Student: The target is a methyltransferase type 11 domain-containing protein from Actinomycetes.

Target sequence: MVRDRLVPWVLADVDLGDSTLEIGPGYGANMGALLDKTPRLTAVEIDGPMARQLQAAYGHRARVIHGDGTDTGLPADEFSSVVCFTMLHHVPTARLQDKLFVEAFRVLAPGGVFAGSDSVDSRWFRIAHFRDTCNPVSPTTLPERLRQAGFHNVHVDVKGSNQRWRAVKP

Starting minibinder: LHNYPIFNGKEVVYMLFRIFSKVYKETGSFDLAMSEIKEMLASQGMNPDELDELKADFEEILTYTDEELEEAIQDLLRSL

Computed backbone of the complex, before any changes:
Amino acid sequence: MVRDRLVPWVLADVDLGDSTLEIGPGYGANMGALLDKTPRLTAVEIDGPMARQLQAAYGHRARVIHGDGTDTGLPADEFSSVVCFTMLHHVPTARLQDKLFVEAFRVLAPGGVFAGSDSVDSRWFRIAHFRDTCNPVSPTTLPERLRQAGFHNVHVDVKGSNQRWRAVKP
Amino acid sequence: LHNYPIFNGKEVVYMLFRIFSKVYKETGSFDLAMSEIKEMLASQGMNPDELDELKADFEEILTYTDEELEEAIQDLLRSL
Repeated sequence: MVRDRLVPWVLADVDLGDSTLEIGPGYGANMGALLDKTPRLTAVEIDGPMARQLQAAYGHRARVIHGDGTDTGLPADEFSSVVCFTMLHHVPTARLQDKLFVEAFRVLAPGGVFAGSDSVDSRWFRIAHFRDTCNPVSPTTLPERLRQAGFHNVHVDVKGSNQRWRAVKP
Repeated sequence: LHNYPIFNGKEVVYMLFRIFSKVYKETGSFDLAMSEIKEMLASQGMNPDELDELKADFEEILTYTDEELEEAIQDLLRSL
């Protein structure tokens, strides 16, 4: 368990551009790093208490929305990038995960990038979620799921117990 | 000890490393530390043999400082 910096790995080949949406930031573990890489950050968080904590911590530097990442209500073609980190497995069903992909596609401007990371199903993942309902994302099926949402130039890489992806809205 | 409280799953991950580290520092014995975390895992309703495939992760931390261990655990939890 040598520490590798997850955020540098995920964003190594990703240009966030001028306006970034983070879906499901939780308590904002990655928001500091994102604020160093994009001039405009919006966050959508479904959990009310987490959204309030994010607003308190980051509201002076980012727009925080208490909302559903599968149906944000944000304008189409608005963002240069959409990111999500370590949250897809908490989305209750594969259908809702795909709805999140479609929503990410919708809010991205043409040429925009969708990038993120999530756990691969592993022994540590199973221990951590022993008492939870969780829906791990398969890295072998993720590329086709992203293409079905409309994305092109889809890349998925696995490193240890993690995967990263990037994909482009044509 | 054999009377652990019920933890949620991420707390189980955290406590596996902290209990292992504590027992190893006190005894110098990898086997005793592994035995203790197997008992903890069993107390949570999980099969302790699950840890056999994770021995390398516990071998890795034998020389970590407390600060290095905490950082490594939090990095792992962020990926889960």

Tutor: All structures and binding outcomes here are predictions from modeled interfaces, not measurements.

Student: What does the binder change L54F do?

Tutor: It ranks lower than the start. Leu54, in helix 3, rests against the target's Arg123 and Trp124. With phenylalanine the binder has no reliable placement, perhaps because the rigid ring needs too much room.

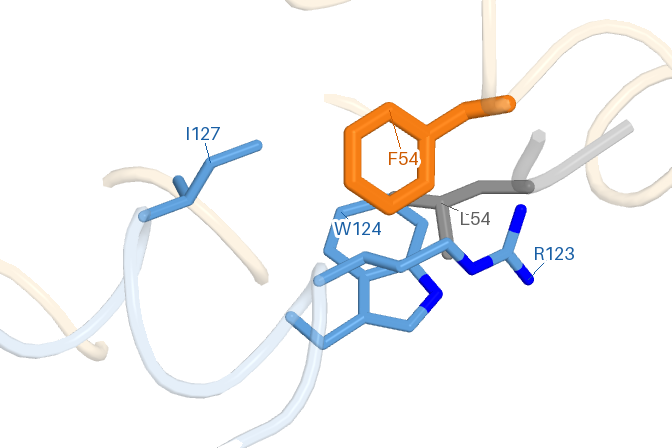
L54F near target Arg123, Trp124 and Ile127, with the old side chain gray, the new orange and target residues blue. In every panel, a dashed line is a polar contact in that particular model; the discussion ignores those that don't recur across predictions.

Student: And L54F together with S21F and M46Y?

Tutor: That candidate is also computed to be unfavorable, with an uncertain pose. Binder Ser21 had no lasting target contact, while Met46 lay against target Ile127 and Phe130. L54F already ranks lower alone, so we learn little about its companions.

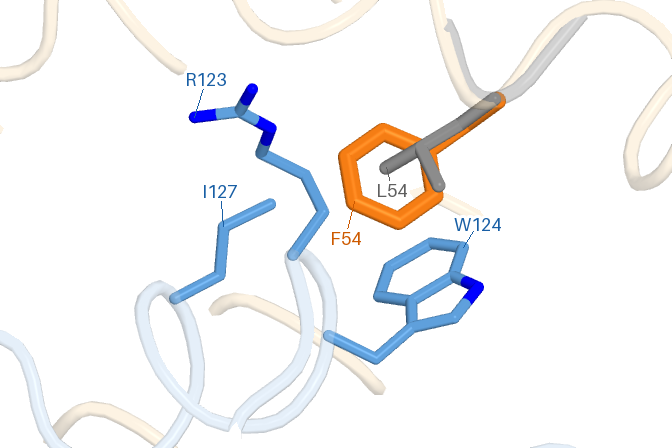
L54F overlaid on the earlier pose, near target Arg123, Trp124 and Ile127.

Student: What about L16A in helix 1?

Tutor: The ranking holds about level, so we keep the start. Alanine gives up leucine's packing against target Trp124 and Ile127, while binder Glu50 now reaches Ile127. Leu16's contacts seem dispensable here.

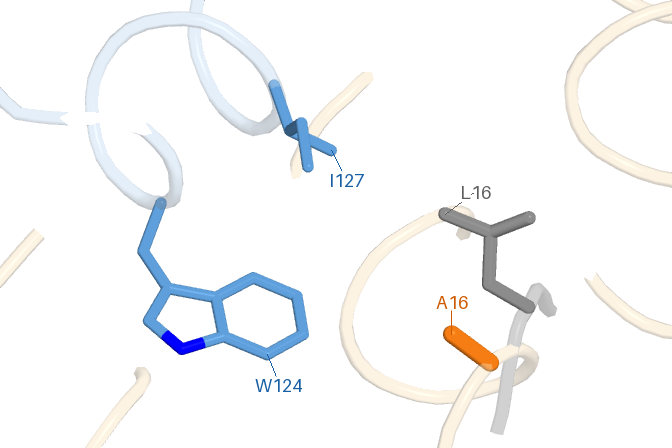
L16A beside target Trp124 and Ile127.

Student: How does S79Q fare?

Tutor: Predicted binding is essentially unchanged, and it is not kept. This helix 4 residue retains its backbone hydrogen bond to target Ser119, and the longer glutamine also packs against and hydrogen-bonds to target Asn162. Added contacts need not bring a gain.

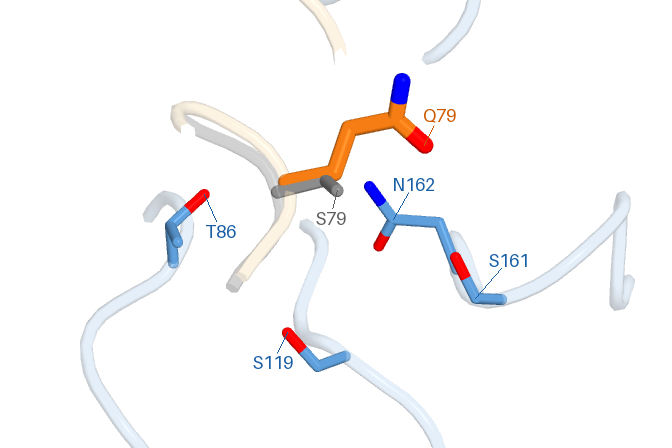
S79Q with target Ser119 and Asn162.

Student: Suppose we combine L16F, L51I and E71L?

Tutor: They are predicted to destabilize the complex, and no dependable pose emerges. Binder Leu51 only grazed target Ile127, but Glu71 formed a salt bridge with target Arg3, which leucine cannot make. That loss or crowding at 16 could matter, but we cannot separate them.

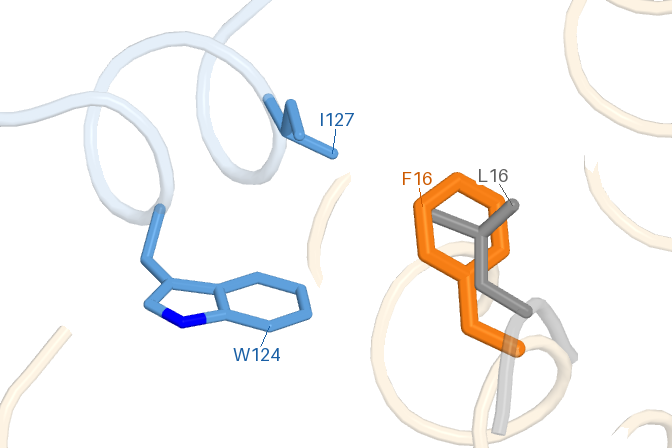
L16F beside target Trp124 and Ile127.

Student: What happens with M46L and L76F?

Tutor: The pair is predicted to improve binding and becomes the current lead. Loop residue 46 keeps target Phe130 but leaves Ile127. In helix 4, residue 76 leaves target Met1 but stays on Trp124, a plausible partner for an aromatic ring.

Binder Val12, Val13 and Leu16 also lose Ile127, while Val12 gains Phe130 and Lys10 forms a backbone-to-backbone hydrogen bond with target Ala128. The interface seems to resettle, and neither change can take sole credit.

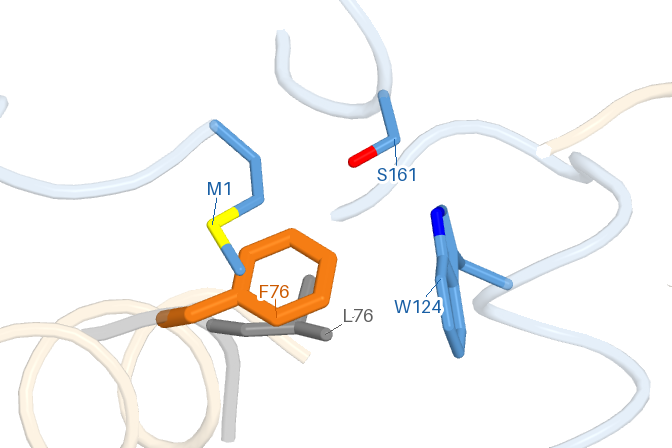
L76F near target Met1 and Trp124.

Student: On that lead, what about V13M, A56P and L80Y?

Tutor: They rank about the same, so the lead stands. Binder Met13 covers target Trp124 and Ala128 as valine did, and position 56 stays off the interface. Tyr80 trades a backbone hydrogen bond to target Ser119 for packing there, touches Phe125 and hydrogen-bonds to Ser161. Binder Lys10 loses its bond to Ala128, so gains and losses may cancel.

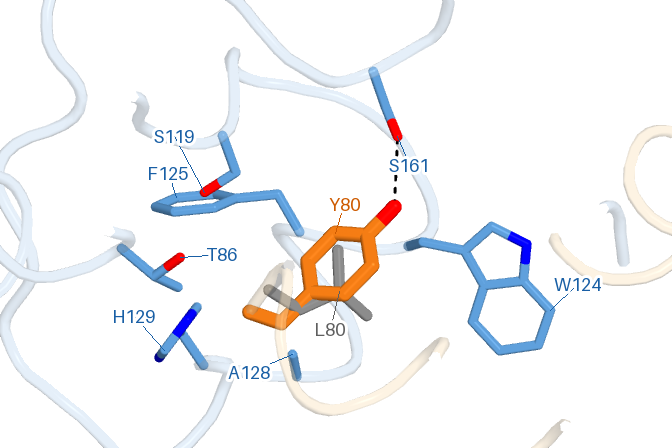
L80Y among target Ser119, Trp124, Phe125, Ala128 and Ser161.

Student: And V13M paired with I6W?

Tutor: That ranks far lower, with no trustworthy pose. Binder Ile6, in a loop, only brushed target Arg131. Met13 was tolerated in the previous combination, which casts suspicion on the bulky tryptophan without proving it responsible.

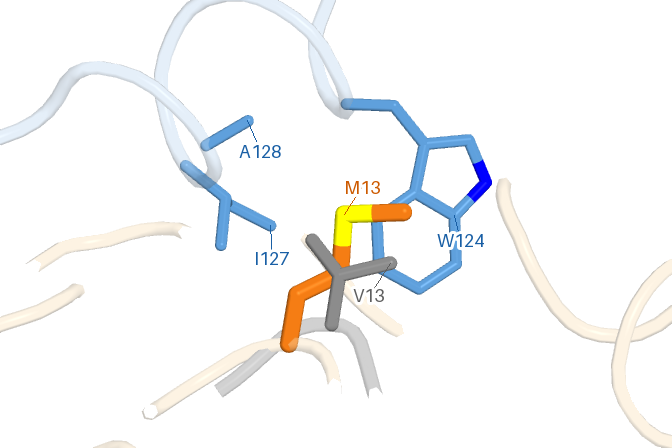
V13M near target Trp124, Ile127 and Ala128.

Student: What does V13L do alone?

Tutor: It is predicted to impair binding severely. Val13 sits against target Trp124 and Ala128, and with leucine the placement becomes uncertain. Since methionine was accommodated once, shape may matter more than size: leucine's branched tip is less adaptable.

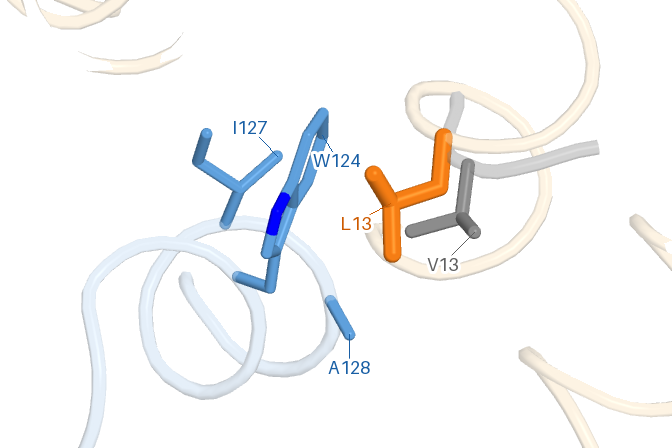
V13L near target Trp124, Ile127 and Ala128.

Student: How about R78N in helix 4?

Tutor: It ranks far higher and is the new lead, keeping M46L and L76F. Arginine offered just a backbone hydrogen bond to target Thr86. Asparagine preserves it and adds a hydrogen bond to target Asn30. A short, neutral amide probably fits better, and removing positive charge near target Arg5 may help too.

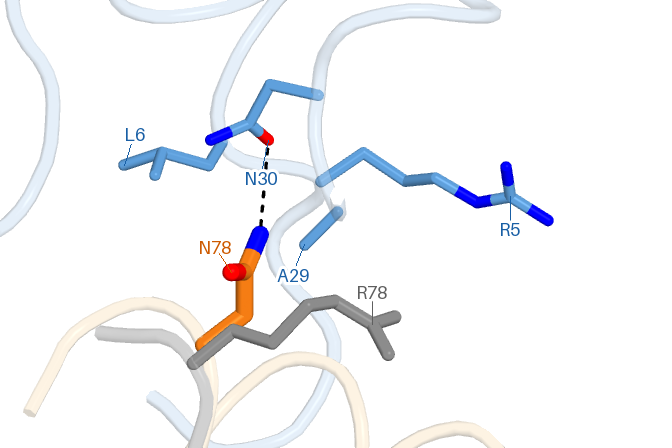
R78N near target Arg5, Leu6, Ala29 and Asn30.

Student: And L80Y by itself on this lead?

Tutor: The change is computed to be unfavorable. The terminal residue keeps its backbone hydrogen bonds to target His89 and His129, and extends its packing beyond Trp124 and Ala128 to Ser119, Phe125 and Ser161. But binder Ser79 swaps its backbone bond to Ser119 for a bond to Asn162. The ring may nudge the tail aside, a cost the earlier combination could have masked.

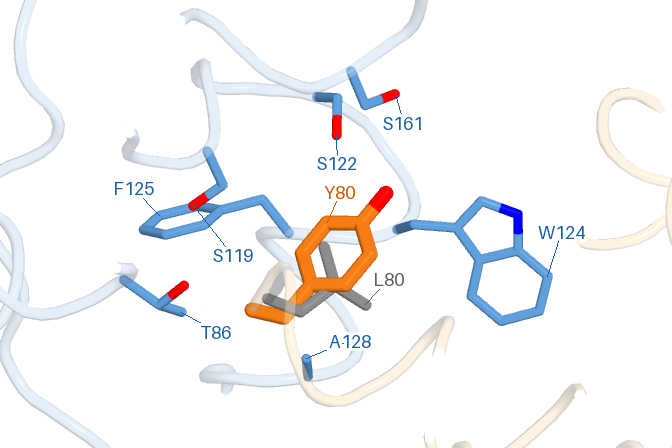
L80Y with target Ser119, Trp124, Phe125, Ala128 and Ser161.

Student: What if I6W accompanies L80Y?

Tutor: This candidate ranks far below the lead, and its pose is unresolved. Tyr80 alone gave a smaller setback, so replacing the isoleucine that skimmed target Arg131 appears to add harm in this setting.

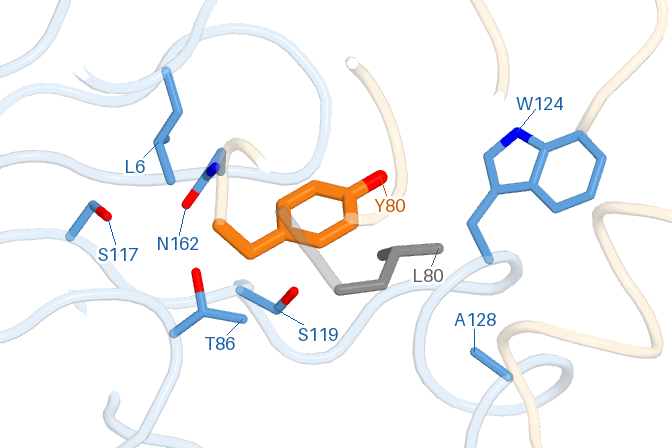
L80Y overlaid on the earlier pose, near target Ser119, Trp124 and Ala128.

Student: What comes of L54I, E60R and S79G?

Tutor: Together they are predicted to weaken binding. Binder Ile54 still meets target Arg123 and Trp124, and Gly79 bonds through its backbone to target Ser119 and now Asn162. In helix 3, Arg60 merely rests on target Met1, losing glutamate's hydrogen bonds to the Met1 and Val2 backbone. Charge reversal or glycine's flexibility could be costly, though neither is isolated.

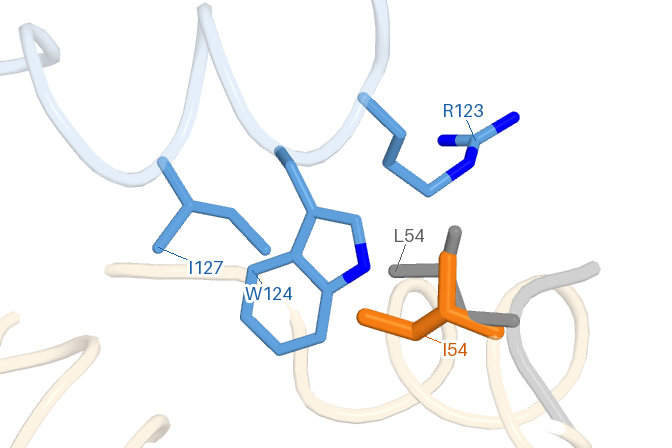
L54I near target Arg123, Trp124 and Ile127.

Student: And K10L, I61Y and D75E?

Tutor: The prediction barely moves, and the lead stays. Binder Leu10 keeps the bond to target Ala128, which uses only backbone atoms. Tyr61 gains a hydrogen bond to target Arg3, and Glu75 preserves the salt bridge with Arg5 while shifting its packing to Val2. Binder Glu60 loses its hold on Met1 and Val2, possibly offsetting the gain.

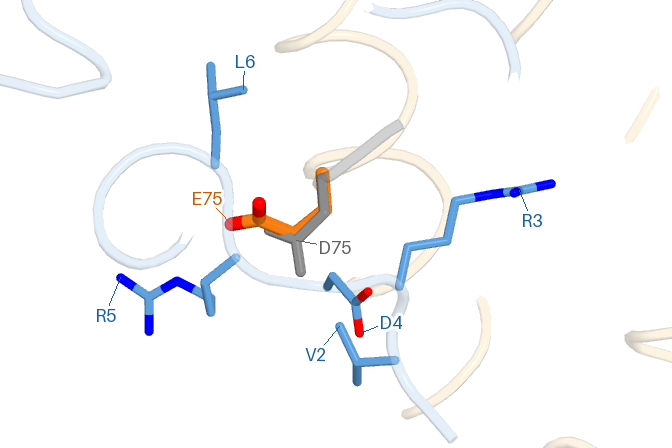
D75E near target Val2, Arg3 and Arg5.

Student: What about I6W, F7M and N8S, all in one loop?

Tutor: They are predicted to stabilize the complex, and all three enter the current lead. Binder Trp6 now lies against target Arg131, Met7 retains the backbone hydrogen bond to it, and Ser8, like asparagine, hardly touches the target. Binder Glu60 loses target Val2.

An indole ring suits arginine's flat, charged group. Yet both earlier Trp6 candidates ranked far lower, so its benefit, if any, may depend on these altered neighbors.

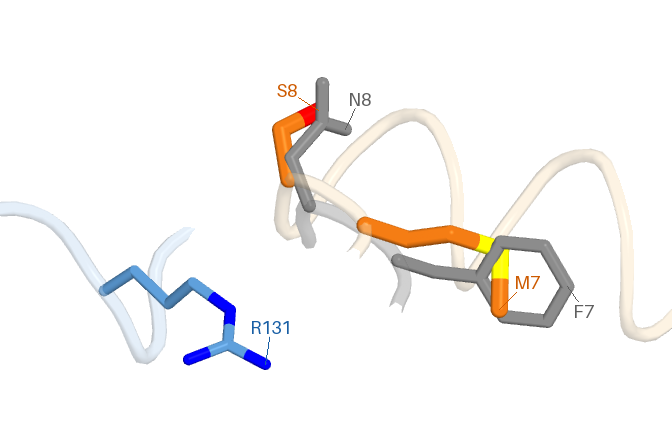
F7M and N8S beside target Arg131.

Student: How do S8G, D57E and N78R turn out?

Tutor: They rank far lower. Binder Gly8 remains peripheral. In helix 3, Glu57 keeps its packing and hydrogen bond with target Trp124 but loses aspartate's contacts with Met1. Arg78 loses the bonds to target Asn30 and Thr86. Undoing R78N is a likely cause, given its earlier effect alone, but the others may contribute.

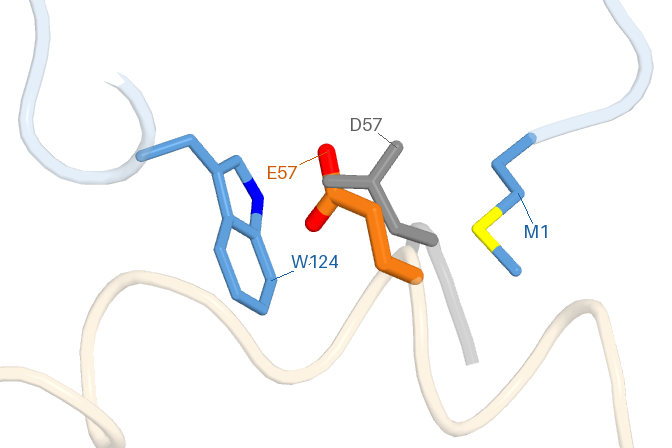
D57E with target Met1 and Trp124.

Student: Which design is best overall?

Tutor: The one carrying I6W, F7M, N8S, M46L, L76F and R78N. It ranks far above the start, with a confidently predicted interface.

Final sequence: LHNYPWMSGKEVVYMLFRIFSKVYKETGSFDLAMSEIKEMLASQGLNPDELDELKADFEEILTYTDEELEEAIQDFLNSL

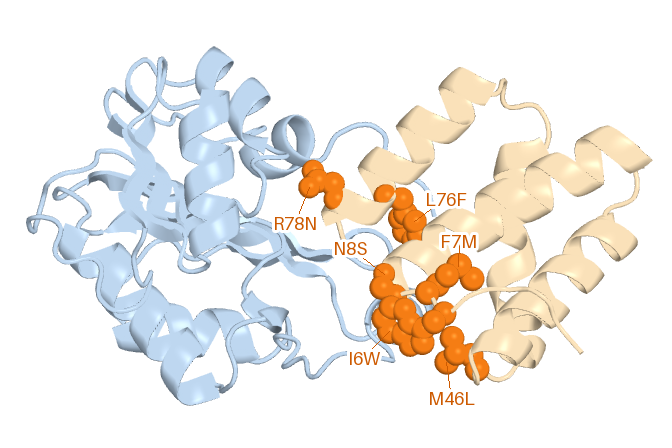
The final complex, with the target pale blue, the binder pale orange and side chains that differ from the start as orange spheres.

Student: So what does this target want from a binder?

Tutor: The predictions favor a snug hydrophobic surround for target Trp124, built from binder Val13, Phe17, Leu54, Phe58, Phe76 and Leu80. Leu16 contributes but tolerated alanine. Binder Val12 and Leu46 cover target Phe130.

Around that patch, they favor asparagine at binder position 78, the clearest single gain, bonding to target Asn30. The best design also keeps acidic side chains: Glu50 for target Arg123, Asp57 for Trp124 and Met1, and Glu60 for the Met1 backbone. Binder Trp6, Met7 and Gln44 engage target Arg131, and the backbones of binder Lys10 and Leu80 supply further hydrogen bonds.

They disfavor leucine at binder position 13, phenylalanine at 54, tyrosine alone at 80 and arginine at 78, and support Trp6 only alongside Met7 and Ser8. Close fit appears to matter more here than added bulk.